The binder covers a mostly helical patch of the target, an HTH hxlR-type domain-containing protein from Bacillota. A tryptophan sits there among charged side chains, with strands and a lysine-bearing loop alongside. The binder is a 124-residue nanobody, numbered sequentially rather than by an antibody scheme. Every structure and outcome here is computed, not measured.

Target: MKIRSEFTCPLEVTLDMISGKWKPIIIWRLRLGKQQLSTLNKDIQGINQKMLIQHLSELIECGIVEKITYGGYPLKVEYFLTELGWKFLRGLEVFQKIGQEYLGQYDNKSFLSNAR

Starting nanobody: EVQVVESGGGLVQPGGSLRLSCAASGFTSSEVMGYIAWYRQAPGNQHERVAIITSDGWTDYRDSVKGRFTISRDNAKNTGYLQMNSLKSEDTAVYYCATWVRTRGNTGIGREYWGQGTQVTVSS

Co-folded model of the target and the binder:
Amino acid sequence: MKIRSEFTCPLEVTLDMISGKWKPIIIWRLRLGKQQLSTLNKDIQGINQKMLIQHLSELIECGIVEKITYGGYPLKVEYFLTELGWKFLRGLEVFQKIGQEYLGQYDNKSFLSNAR
Amino acid sequence: EVQVVESGGGLVQPGGSLRLSCAASGFTSSEVMGYIAWYRQAPGNQHERVAIITSDGWTDYRDSVKGRFTISRDNAKNTGYLQMNSLKSEDTAVYYCATWVRTRGNTGIGREYWGQGTQVTVSS
């Protein structure tokens, strides 16, 4: 993952860390607790598994996400938010509310099939 | 090594209240406590995150407990609390405290520690 080397505002750094269509959505889905790759892939419409793995790797590299690997059969891997990840989620909660107001649907139940 | 111990579970009727405590100890001089999170697990289910409080006091809740549960912390005592009001039968579970422990001056590198759990049973 690439964070710009020159910047005038710390916001540029945080935006670079979560840049793109999918990284904020991945962080949002991890608010519910530890999640397996298959669950994240099912819950995020339009992302393929290769992209999801790449984005998770980048979020782990910057310290937003961590993974834990359990032994045994079948092998189980879960992803979760670090302290830094929860701080990013705080900001994304505001963005989520703005999105809901824009869509005019925070009173509508399950209008978006993949909401949450 | 860091140790996390939950307490305060028990049997309560629907509509009742319980207060859970989470005490963390065993930190090295380079370690600081980050977030405190409460998870719960009913038999046959996966752990689900109930509430979290970051080191600077920001909180988030699972929708099903929002307005009924309140997480708080006392940083001087390395202790977290979960006040559970208006308890329902579906809140019956083993409740686990998990805490993020990090190296002083670094918020992205750390390890999560879990307690043994405390049983909460809501029955009529």

Each design is made from, and compared with, the best one so far, which I call the reference.

## Design 1: positions 34 and 35

G to L at position 34 with Y to N at position 35: probable large impairment of binding. In CDR1, G34 grazes target E83, while Y35 lies against target T82, E83 and W86. The variant has no reliable pose, so crowding at 34 and loss of the ring at 35 are both only possible explanations.

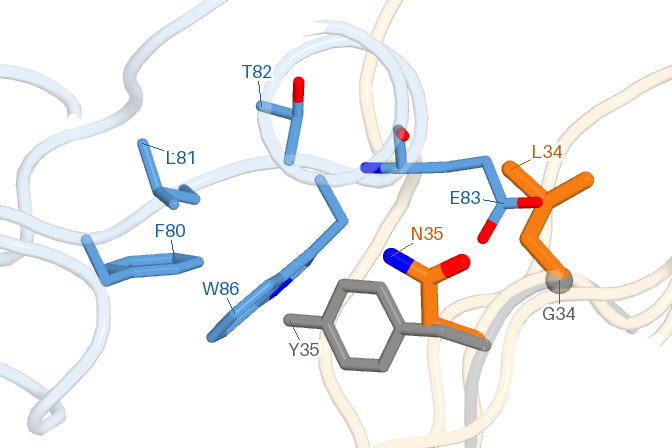
G to L at 34 and Y to N at 35, overlaid on the reference pose near target T82, E83 and W86, with old side chains gray, new ones orange and target residues blue. Only one of the repeated predictions is pictured each time, with dashes for its possible hydrogen bonds; a bond that most other predictions lack is treated as absent in the text.

## Design 2: position 58

For predicted binding, W to Y at position 58 is beneficial. This CDR2 tryptophan rests on W86, L89 and R90 of the target helix. Tyrosine keeps those contacts and also touches and hydrogen-bonds to target E93, which may explain the gain. Nearby, binder T54 and D60 now meet target W86. This becomes the reference.

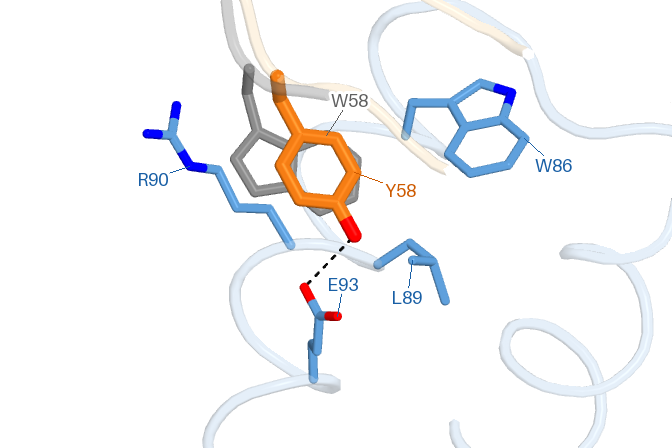
W to Y at 58, with target W86, L89, R90 and E93.

## Design 3: position 112

On this prediction, E to I at position 112 would make binding much weaker. E112, in CDR3, forms a salt bridge with target K34, which isoleucine cannot do. No dependable pose emerges, perhaps because nothing in this background makes up for the lost charge pair.

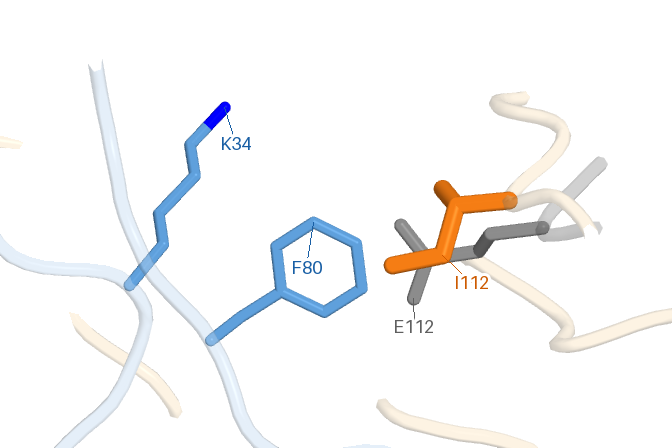
E to I at 112, with target K34 and F80.

## Design 4: positions 58 and 100

The predicted effect of Y to R at position 58 and W to L at position 100 is a large reduction in binding. The complex cannot be placed with confidence. Arginine would bring positive charge near target R90, and leucine would cover less of target F80, T82 and E83 than the CDR3 tryptophan does. Either could be responsible.

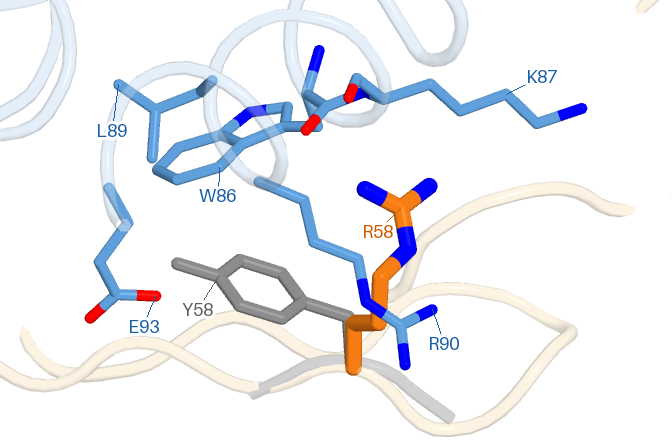
Y to R at 58, overlaid on the reference pose near target W86, R90 and E93.

## Design 5: positions 52 and 100

I to Y at position 52 with W to Y at position 100: probable severe impairment. I52, in CDR2, sits against target W86, where a tyrosine may not fit, and a smaller ring at 100 may not span target F80 through E83. Without a trustworthy pose, I cannot separate the two.

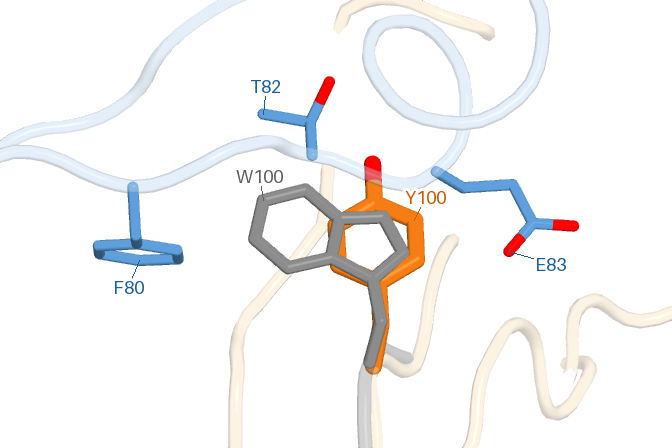
W to Y at 100, overlaid on the reference pose near target F80, T82 and E83.

## Design 6: positions 58 and 100

For modelled binding, Y to F at position 58 with W to Q at position 100 is detrimental. Phenylalanine still touches target L89, R90 and E93, but loses the W86 contact and, lacking a hydroxyl, the hydrogen bond to E93. Glutamine trades the tryptophan's broad packing for a hydrogen bond to the backbone of target E83. Both losses plausibly contribute.

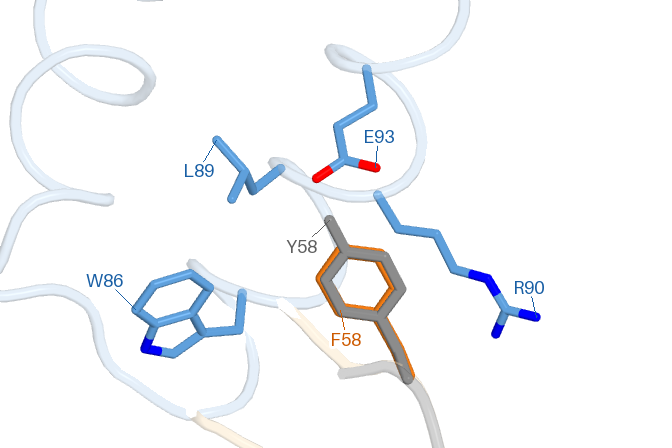
Y to F at 58, with target W86, L89, R90 and E93.

## Design 7: position 54

On this prediction, T to L at position 54 would leave binding about the same. Leucine keeps this CDR2 position against target W86 and also reaches E83. Elsewhere, gains and losses seem to cancel: binder E112 and W114 settle against target F80 and K34, while binder Y58 and D60 lose their packing with target E93 and R31. Design 2 stays the reference.

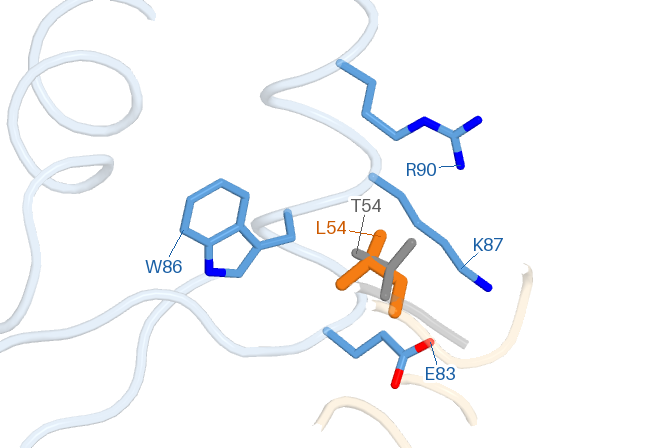
T to L at 54, with target E83, W86, K87 and R90.

## Design 8: positions 35 and 112

The computed effect of Y to H at position 35 and E to D at position 112 is a steep reduction in binding. Both look conservative, yet the pose becomes uncertain. Histidine offers target T82, E83 and W86 a smaller, more polar ring, and aspartate may be too short to reach target K34.

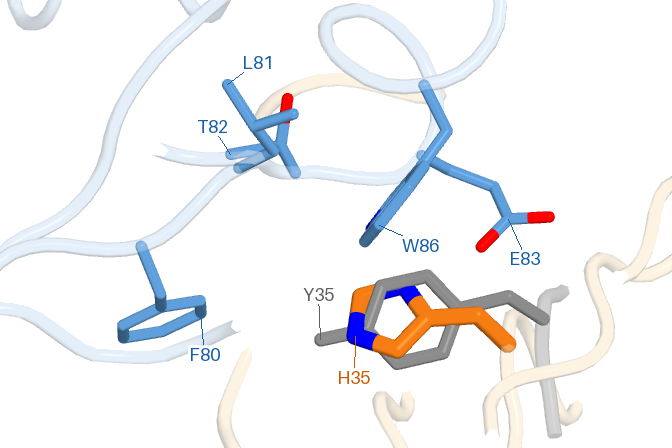
Y to H at 35, with target T82, E83 and W86.

## Design 9: position 34

G to E at position 34: probable large impairment. Glycine only brushes target E83, and the variant has no convincing pose. Charge repulsion is possible, but uncharged leucine was also part of a poor result in design 1. Tight space, or a backbone shape that needs glycine, would fit both.

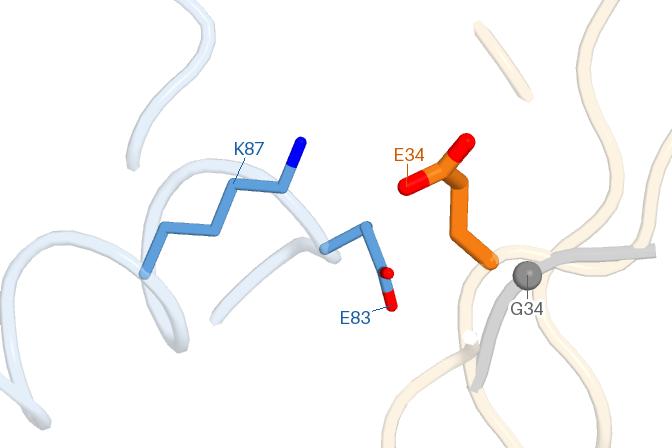
G to E at 34, overlaid on the reference pose near target E83 and K87.

## Design 10: positions 54 and 58

For predicted binding, T to L at position 54 with Y to W at position 58 is beneficial. Leucine touches target W86, as threonine does. Tryptophan keeps target W86 and R90 but gives up the tyrosine's contacts with L89 and E93. Binder R102 also gains a salt bridge to target E83.

Since L54 is neutral beside Y58, and Y58 beats W58 beside T54, the positions appear coupled, possibly through how they share target W86. This is the new reference, and it differs from the start only by L54.

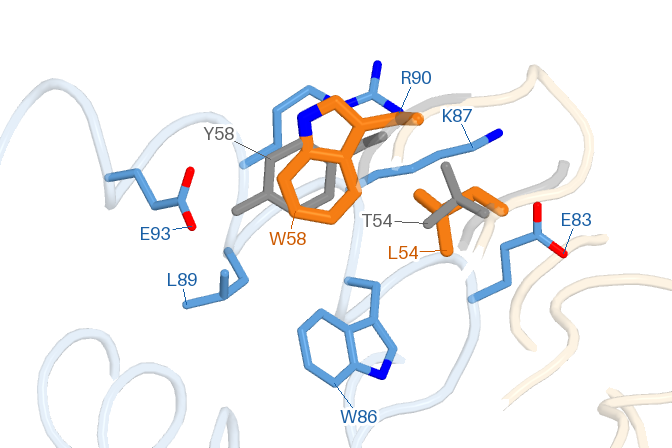
T to L at 54 and Y to W at 58, with target E83, W86, R90 and E93.

## Design 11: positions 35 and 102

On this prediction, Y to L at position 35 and R to K at position 102 would make binding far weaker. Y35 hydrogen-bonds to the backbone of target L81 and covers T82, E83 and W86, whereas leucine holds on to E83 alone. Lysine preserves the CDR3 salt bridge to target E83, so position 35 is the likelier cause, although it is not isolated.

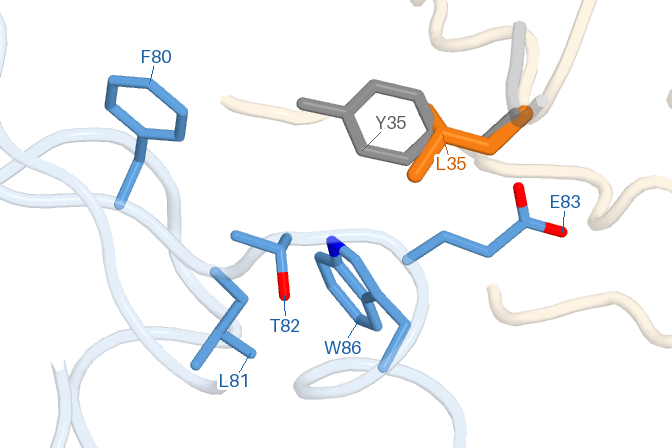
Y to L at 35, with target L81, T82, E83 and W86.

## Design 12: positions 58 and 112

The expected effect of W to E at position 58 and E to D at position 112 is a large reduction in binding. No credible pose results. Glutamate removes the ring that lies on target W86 and R90 and puts an acid near target E93. Aspartate shortens the side chain that reaches target K34 and F80. Either may matter.

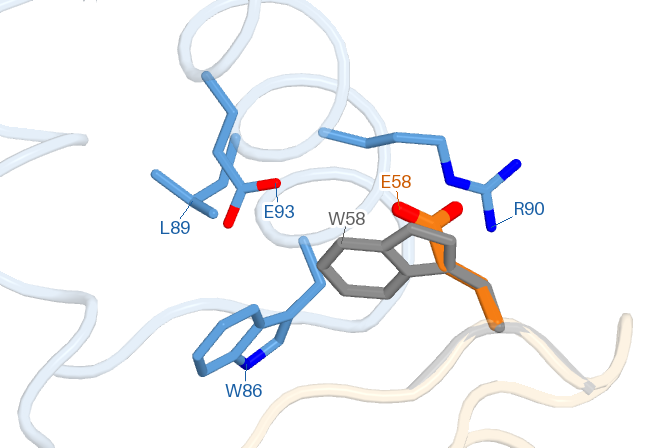
W to E at 58, overlaid on the reference pose near target W86, R90 and E93.

## Design 13: positions 56 and 112

D to Q at position 56 with E to L at position 112: probable major impairment. In the reference, D56 of CDR2 pairs with target R90, and E112 with target K34. Neutral replacements cannot form those salt bridges, which may be why the binder finds no well-defined placement.

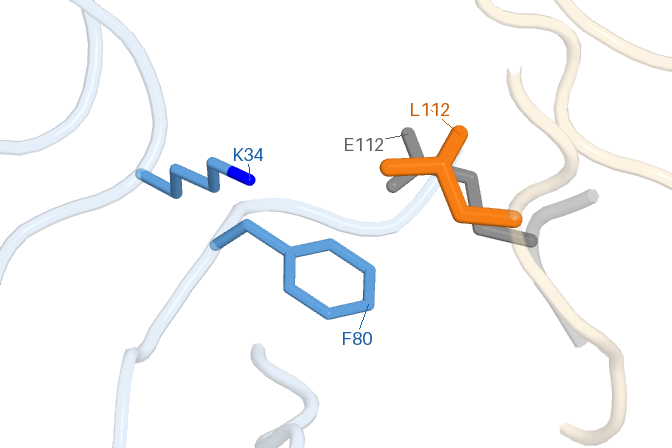
E to L at 112, with target K34 and F80.

## Design 14: positions 33 and 112

For modelled binding, M to L at position 33 with E to I at position 112 is beneficial. Isoleucine gives up the salt bridge and lies on I68 and F80, a hydrophobic spot on the target strands. Target K34 finds new partners in the binder framework, hydrogen-bonding to H47 and, through its backbone, to Y39. Position 33, in CDR1, has no stable target contact before or after.

The same isoleucine fares badly in design 3, so its value seems to depend on L33, on L54 and W58, or on all of them. The contacts do not say which. Both mutations carry forward in the new reference.

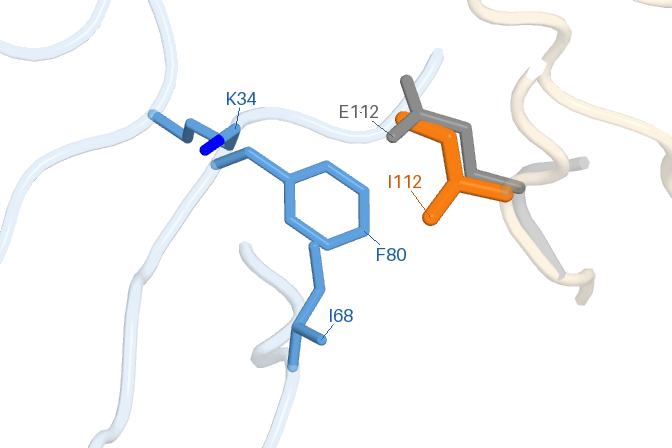
E to I at 112, with target K34, I68 and F80.

## Design 15: positions 35 and 107

On this prediction, Y to F at position 35 and T to R at position 107 would make binding weaker. Phenylalanine keeps the ring contacts but loses the hydrogen bond to target L81. T107, in CDR3, nestles against target E83 and L84 with backbone-to-backbone hydrogen bonds, while arginine makes no lasting contact. Binder R102 also loses its salt bridge. The cost may be shared.

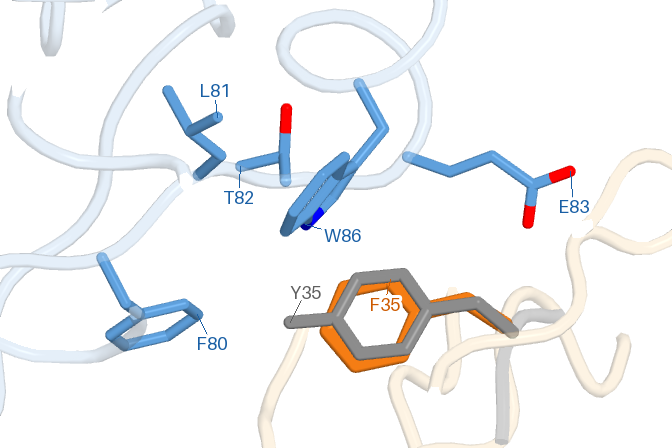
Y to F at 35, with target L81, T82, E83 and W86.

## Design 16: positions 55 and 108

The predicted effect of S to M at position 55 and G to L at position 108 is a reduction in binding. S55, in CDR2, hydrogen-bonds to target E83 through both backbone and side chain, and methionine loses that hold. In CDR3, leucine only skims target G63 and L84, much as glycine does. Binder Y39 and H47 also let go of target K34, so lost polar contacts are a reasonable explanation.

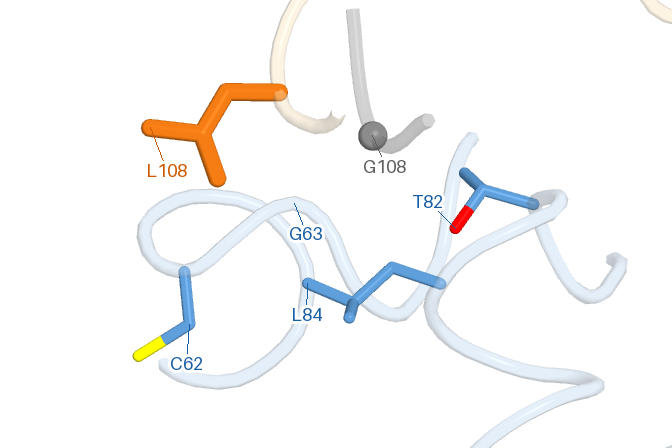
G to L at 108, with target C62, G63, T82 and L84.

## Design 17: positions 34 and 107

G to H at position 34 with T to Y at position 107: probable large impairment. There is no reliable pose to inspect. Histidine fits the pattern of poor results whenever G34 is replaced, but a bulky tyrosine could also disturb the backbone pairing with target E83 and L84.

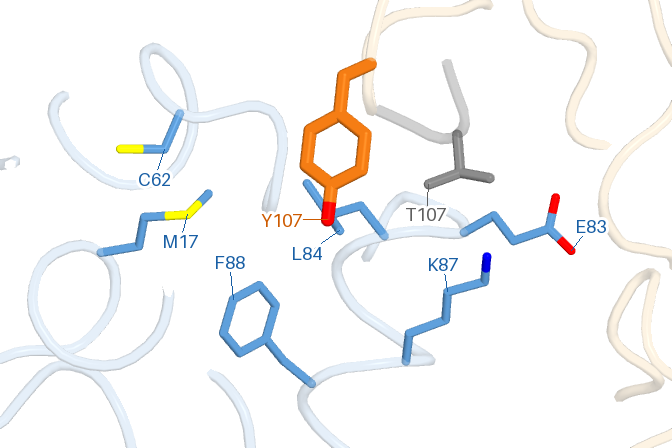
T to Y at 107, overlaid on the reference pose near target E83, L84, K87 and F88.

## What this target wants

Design 14 is the best overall, with a confidently modelled interface and predicted binding far better than the start. It carries M to L at position 33, T to L at position 54 and E to I at position 112.

Final nanobody: EVQVVESGGGLVQPGGSLRLSCAASGFTSSEVLGYIAWYRQAPGNQHERVAIILSDGWTDYRDSVKGRFTISRDNAKNTGYLQMNSLKSEDTAVYYCATWVRTRGNTGIGRIYWGQGTQVTVSS

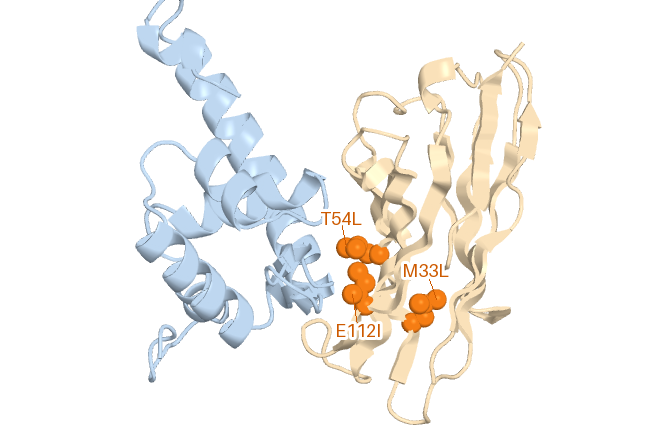
The whole final complex, with the target pale blue, the binder pale orange and the side chains that differ from the start as orange spheres.

The predictions favor aromatic and hydrophobic cover from target F80 to W86. On the binder, that means tyrosine at 35, tryptophan at 100, isoleucine at 52, and leucine at 54 paired with tryptophan at 58. With threonine at 54, tyrosine is preferred at 58.

Around that core, the favored design gives the target's charges partners: binder S55 and R102 for E83, D56 for R90, and Y39 and H47 for K34. Binder T107 pairs with the target backbone. Position 112 can be a glutamate bridging to target K34 or, in the final background, an isoleucine on target I68 and F80.

The predictions argue against replacing binder G34, or removing the charge at 112 without checking the background. They also disfavor smaller side chains at 35 and 100, charge at 58, aspartate at 112 and bulk at 52, 55, 107 or 108, though all of that evidence comes from paired mutations.